The target is a bacterial heavy-metal-associated domain-containing protein, or one domain of it: MMIQEKFLVGGMTCSACSAHVQKAVEEQAGVQSVSVNLLTNSMKVEFDQNAVSEKEIIAAVEQEGYSSFRQS

The starting binder is a nanobody, numbered sequentially along its chain: QVQLQESGGGLVQAGGSLRLSCAASGYPVSSLLMGWYRQAPGKEREFVAAIFPLGDTAYADSVKGRFTISRDNAKNTVYLQMNSLKPEDTAVYYCAARRLYDYDNIYWGQGTQVTVSS

This is the structural model for those sequences.
Amino acid sequence: MMIQEKFLVGGMTCSACSAHVQKAVEEQAGVQSVSVNLLTNSMKVEFDQNAVSEKEIIAAVEQEGYSSFRQS
Amino acid sequence: QVQLQESGGGLVQAGGSLRLSCAASGYPVSSLLMGWYRQAPGKEREFVAAIFPLGDTAYADSVKGRFTISRDNAKNTVYLQMNSLKPEDTAVYYCAARRLYDYDNIYWGQGTQVTVSS
Repeated sequence: MMIQEKFLVGGMTCSACSAHVQKAVEEQAGVQSVSVNLLTNSMKVEFDQNAVSEKEIIAAVEQEGYSSFRQS
Repeated sequence: QVQLQESGGGLVQAGGSLRLSCAASGYPVSSLLMGWYRQAPGKEREFVAAIFPLGDTAYADSVKGRFTISRDNAKNTVYLQMNSLKPEDTAVYYCAARRLYDYDNIYWGQGTQVTVSS
């Protein structure tokens, strides 16, 4: 089932940081789209709940050296 | 194991201010993802504010400019300064924490009631 969730992302200090987060999350199987917002320290992720979990999305962000917390 | 205790809630008139505290034990707050959530009667719990290990913050749109999250590492405590309070801010406020790289555990406080009267 395709859903869209908002995640908080900490540690992004520049556009290169947001691009790294976006790429890392987009590479997770089951992720359809990622929109990273540096101004709000967040990202919106559209993903298939049956293919990828929120835990895996958070882990992808944190393996790149950032931090993430699901907003809801 | 992280334990969280909120305090500072109460009854306040619209336009007033309160400061909530979340005292943590078992892990340094400087290494935690810390946040505040709130739940009004009959509504789902919603995000309010977060502070990340590097000290950067995020806020819900509904509280930007009115609420400020901060951290005192020496007291191992996170604060929520709530200004210009409105009746719609009435809720139980919960402190939440997650350790970096721990994807299975979210620690919650027991909550503190905030009531804003008109």

The site spans a target helix bearing Lys55, Ile58, Ala59 and Glu62, strands bearing Leu8 to Gly10, Asn41 and Ser67 to Arg70, and the loop at Gly11. The binder meets it with all three CDR loops and part of its framework. All structures and outcomes here come from computation, not experiment. Swaps always name binder residues.

The first trial is Arg98Lys, in CDR3. The arginine forms a salt bridge with target Glu62, hydrogen-bonds to the Ser68 backbone and rests on Phe69. The swap produces a large predicted gain in binding and is carried forward. Lysine keeps the bridge and the Phe69 contact but drops the hydrogen bond, while binder Leu33 leaves Phe69. The slimmer cation may fit better, though the contacts do not explain so large a gain.

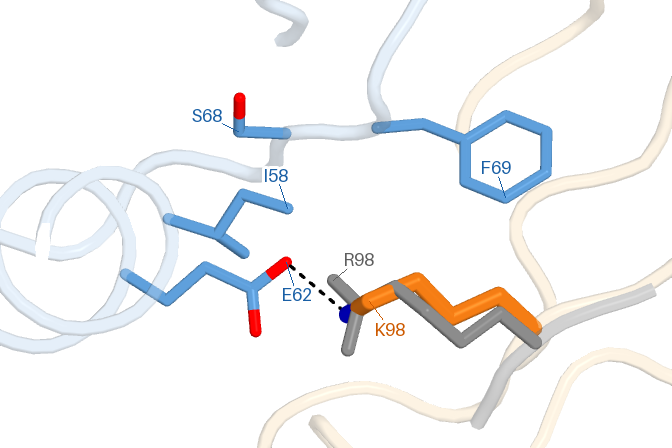
Arg98Lys beside target Glu62, Ser68 and Phe69, with the old side chain gray, the new one orange and target residues blue. Throughout, dashed lines are the polar contacts of just the one model drawn; some don't hold up in repeat predictions, and the text doesn't count them.

Next comes Ala50Thr+Asp56Thr, in CDR2. The alanine grazes target Leu8, while the aspartate lies against Gly10 and hydrogen-bonds to the Gly11 backbone. Given these swaps, predicted binding drops steeply. No reliable pose emerges, and either added bulk at 50 or the lost carboxylate could be responsible.

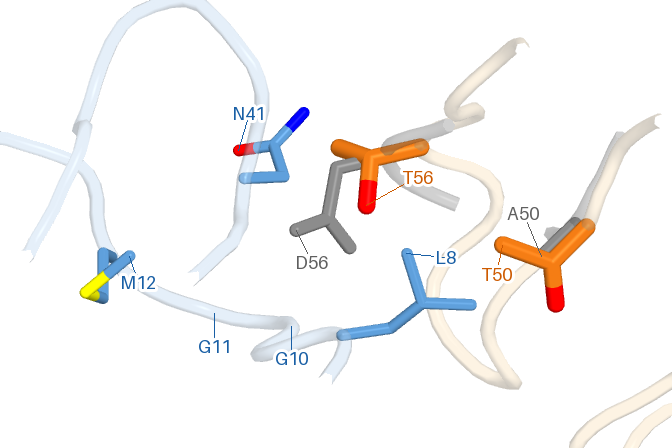
Ala50Thr+Asp56Thr near target Leu8, Gly10 and Gly11.

Leu33Ile+Asp56Ser changes the same aspartate and a CDR1 leucine lying on target Ser67 and Ser68. The complex is expected to form far less readily. Isoleucine keeps the leucine's contacts and adds Phe69, whereas serine only brushes Gly10, Gly11 and Asn41. The lost hydrogen bond is a plausible cause, but the swaps are not separated.

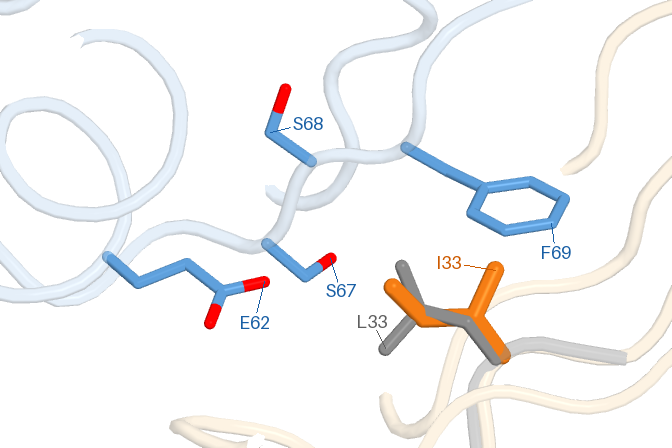
Leu33Ile beside target Ser67, Ser68 and Phe69.

Leu33Tyr+Leu100Lys pairs position 33 with a CDR3 leucine that touches target Glu62 and Ser67. The computed result is a loss relative to the best design so far. Tyrosine trades the serines for Phe69, lysine stays on Glu62 and hydrogen-bonds to the Gly65 backbone, and binder Tyr103 bonds to Glu62. These new bonds may not repay the lost packing on the serine strand.

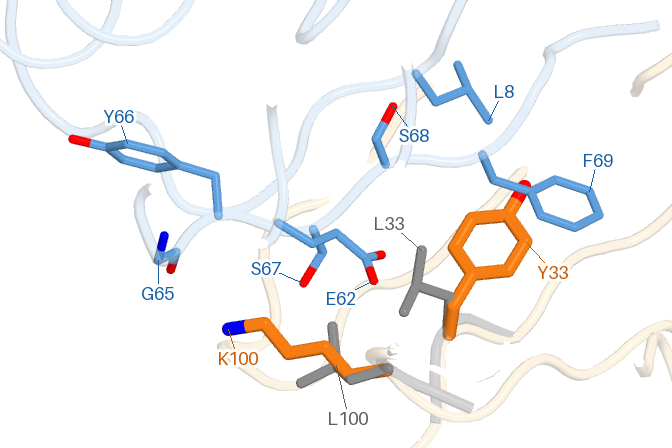
Leu33Tyr+Leu100Lys near target Glu62, Gly65, Ser67 and Phe69.

Asp56Glu alone lengthens the side chain that meets target Gly10 and Gly11. In the prediction, it badly underperforms the best design so far. The variant has no dependable pose. Since the charge is unchanged, side-chain length probably matters here.

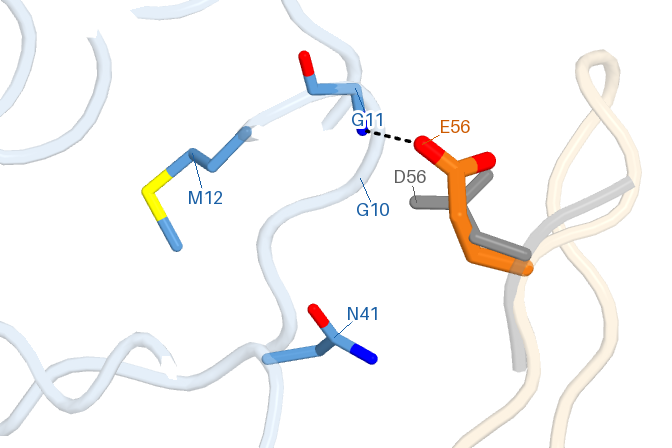
Asp56Glu beside target Gly10, Gly11 and Asn41.

Leu100Arg replaces the leucine on target Glu62 and Ser67. It produces essentially no net change in predicted binding and is not kept. Arginine retains both contacts and hydrogen-bonds to the Gly65 backbone. The position may be exposed enough that such a bond merely replaces one to water.

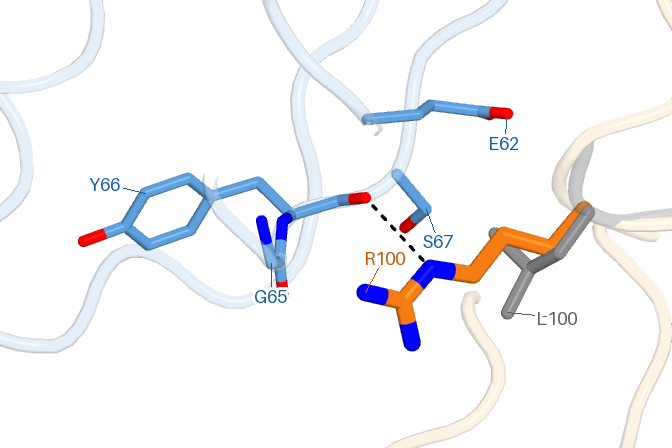
Leu100Arg beside target Glu62, Gly65 and Ser67.

Phe52Val+Ile106Glu alters a CDR2 ring covering target Leu8, Val9 and Gly10, and a CDR3 isoleucine against Phe69. Modelled binding falls sharply. The complex cannot be placed with confidence. Shrinking the ring and setting a charge beside Phe69 could each be costly.

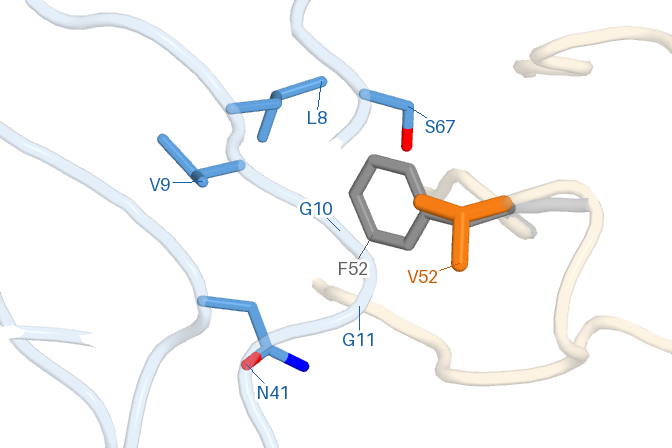
Phe52Val near target Leu8, Val9 and Gly10, with the variant laid onto the earlier design's pose.

In Asp56Leu+Tyr101Arg, the aspartate bonded to target Gly11 changes along with a CDR3 tyrosine that rests on Glu62 and bonds to it through its own backbone. The complex is predicted to form much less readily. No trustworthy pose results. Leucine cannot hydrogen-bond as the aspartate does, though the arginine may share the blame.

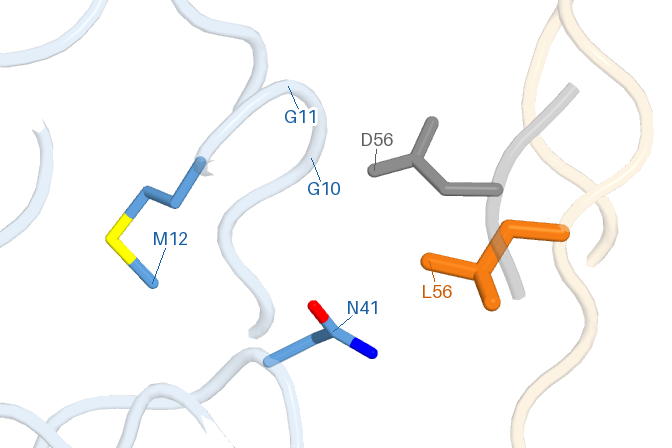
Asp56Leu beside target Gly10, Gly11 and Met12.

Phe52Tyr+Lys98Ser changes the ring over target Leu8 to Gly10 and the lysine paired with Glu62. The calculation gives a large loss against the best design so far. The pose is uncertain. Serine cannot form the salt bridge, and the added hydroxyl may crowd the strand, but neither swap is tested alone.

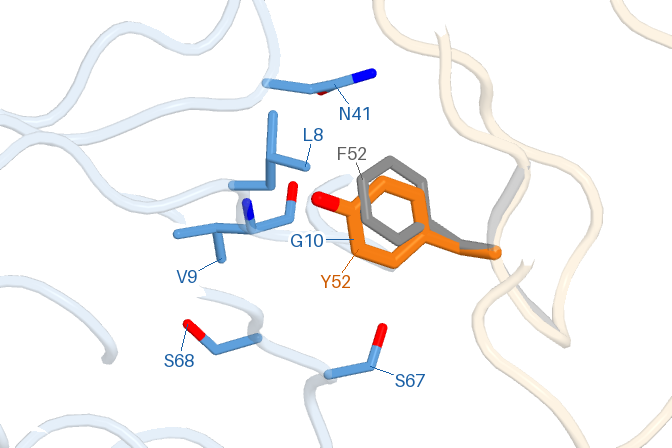
Phe52Tyr near target Leu8, Val9 and Gly10, with the variant laid onto the earlier design's pose.

Asp56Leu+Tyr101Asn returns to the residues facing target Gly11 and Glu62. It is computed to fall far short of the best design so far. Again no pose is convincing. Leu56 is common to both pairings, which casts suspicion on it, although both also remove the Tyr101 ring.

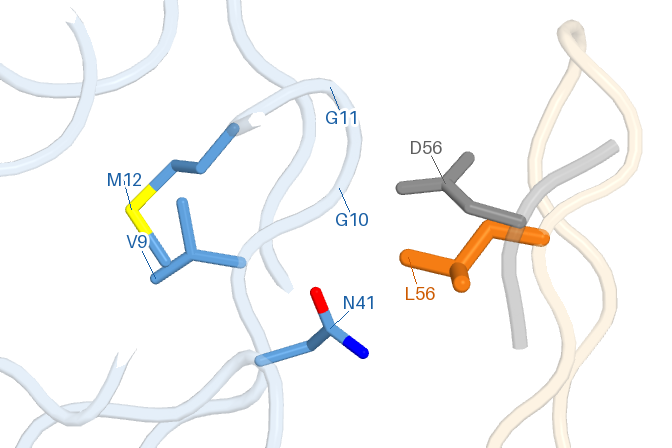
Asp56Leu near target Val9, Gly10, Gly11 and Asn41.

Tyr103Ser removes a CDR3 ring lying along the target helix at Lys55, Ile58 and Ala59. It leaves predicted binding about unchanged and is not adopted. Serine touches only Lys55, so the ring's broader coverage apparently contributes little.

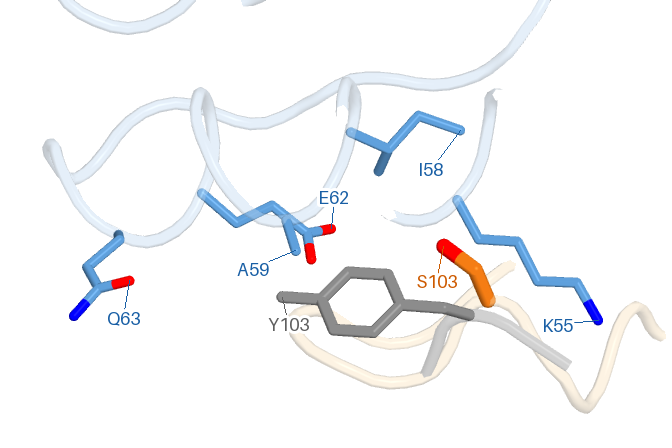
Tyr103Ser beside target Lys55, Ile58 and Ala59.

Ile106Gly, the next trial, removes the side chain against target Phe69. Predicted binding rises, and the swap is carried forward. Glycine hardly reaches Phe69 and binder Tyr37 loses its packing there, but binder Phe52 gains target Asn41 and binder Lys98 settles against Ser68. Less bulk or a more flexible backbone may let the binder seat better.

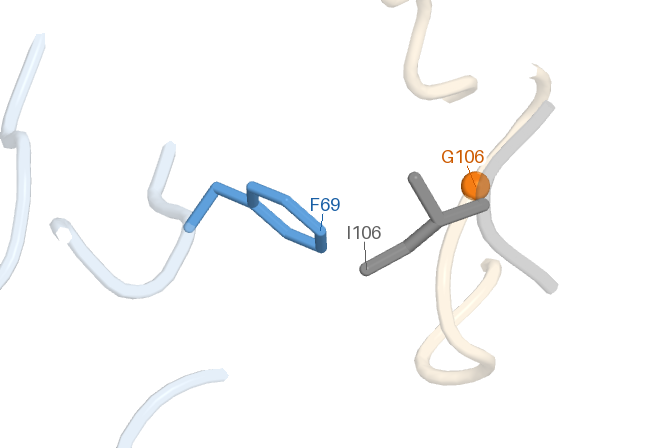
Ile106Gly beside target Phe69.

Asp56Glu is tried again in this new background, where the aspartate still bonds to the target's Gly11 backbone. The complex is expected to form far less readily. Glutamate keeps that bond, and binder Ala50 and Trp108 gain target Leu8 and Phe69, respectively. However, binder Lys98 loses its packing on Ser68, and Tyr103 leaves Lys55 and Ile58. Accommodating the longer side chain may shift the whole binder.

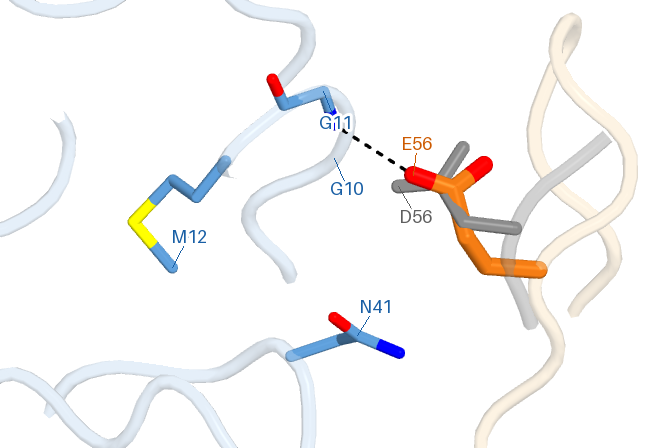
Asp56Glu near target Gly10, Gly11 and Met12.

Leu54Lys+Ala96Leu changes a CDR2 leucine that skims target Gly11 and a CDR3 alanine with no lasting target contact. The predicted result is a large gain, and both swaps are kept. Lysine still only skims Gly11, while the new leucine and binder Trp108 pack against Phe69. Binder Tyr103 gains a backbone bond to Glu62 and binder Asp104 packs on Lys55, although packing on target Ile58, Ser67 and Ser68 thins. Nonpolar enclosure of Phe69 is the likelier explanation, but neither swap is isolated.

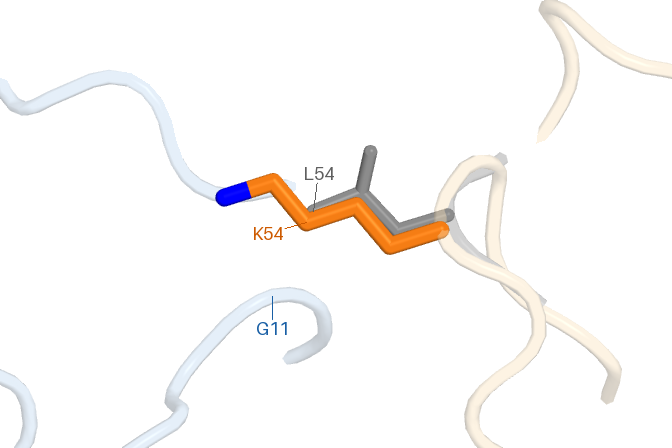
Leu54Lys beside target Gly11.

Phe52Val now comes alone, replacing the ring that spans target Leu8, Val9, Gly10 and Asn41. It is predicted to underperform the best design so far by a wide margin. No reliable pose is found. Glycine leaves the target's backbone exposed, and valine is probably too small to cover that flat patch.

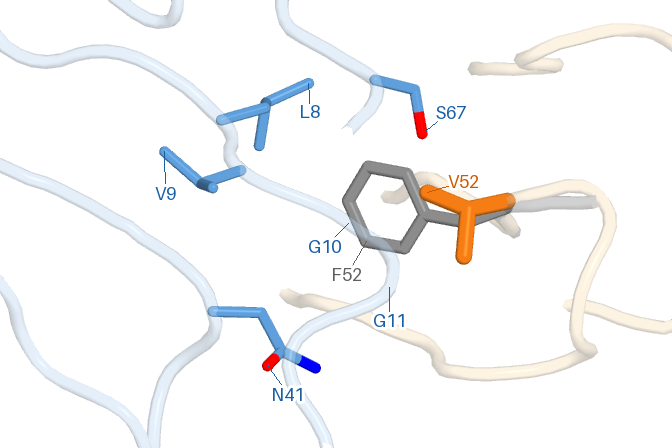
Phe52Val near target Leu8, Gly10 and Asn41, with the variant laid onto the earlier design's pose.

Leu100His replaces a leucine that now packs only on target Glu62. It produces no appreciable change in computed binding and is not kept. Histidine touches Glu62 and Gly65 and bonds to the Glu62 backbone, while binder Tyr103 loses its bond to Glu62 and binder Leu33 leaves Ser67. The gains and losses seem to cancel.

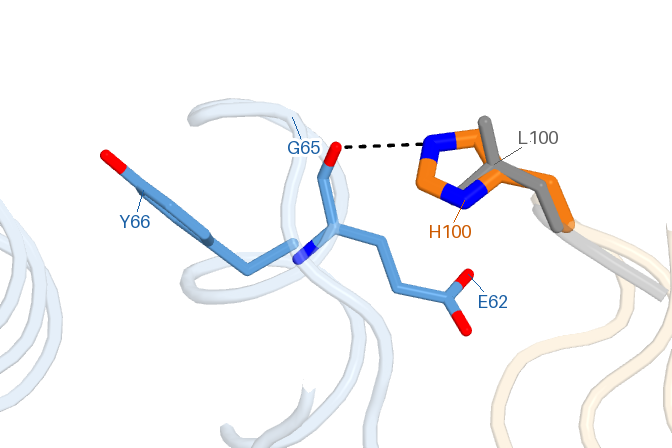
Leu100His beside target Glu62, Gly65 and Tyr66.

Leu33Trp+Phe52Gly enlarges the residue on target Ser67 and Ser68 and removes the ring over Leu8 to Gly10. Predicted binding drops heavily. The model yields no credible pose. Losing the ring may suffice, given Phe52Val, and tryptophan may add crowding.

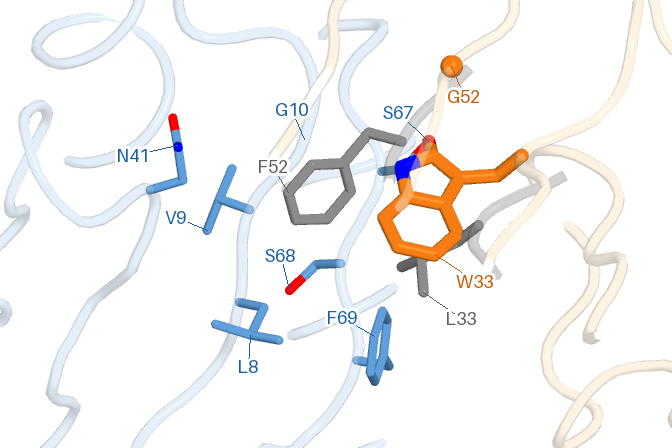
Leu33Trp+Phe52Gly near target Leu8, Gly10, Ser67 and Ser68.

The best design overall carries Leu54Lys+Ala96Leu+Arg98Lys+Ile106Gly, has a confidently modelled interface and is predicted to bind far better than the start: QVQLQESGGGLVQAGGSLRLSCAASGYPVSSLLMGWYRQAPGKEREFVAAIFPKGDTAYADSVKGRFTISRDNAKNTVYLQMNSLKPEDTAVYYCLAKRLYDYDNGYWGQGTQVTVSS

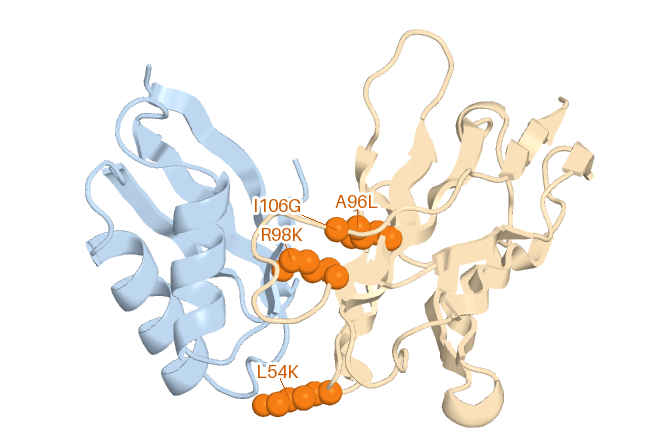
The whole final complex, with the target pale blue, the binder pale orange and side chains that differ from the start as orange spheres.

For this target, the predictions favor a binder with phenylalanine at 52 over the Leu8 to Gly10 strand, aspartate at 56 against the Gly11 backbone, and lysine at 98 paired with Glu62. Target Phe69 appears to suit nonpolar packing from binder Leu96, Tyr37 and Trp108, with glycine preferred to isoleucine at 106. Binder Phe47 on target Leu8 and Gln71, and Thr57 bonded to Asn41, persist throughout as untested supports.

Positions 100 and 103 are more forgiving: arginine or histidine at the first and serine at the second make little predicted difference. Leu33 and Tyr101 are safest retained, although they are changed only alongside other residues. What the predictions most clearly discourage is shrinking the ring at 52 or replacing the aspartate at 56, even with glutamate.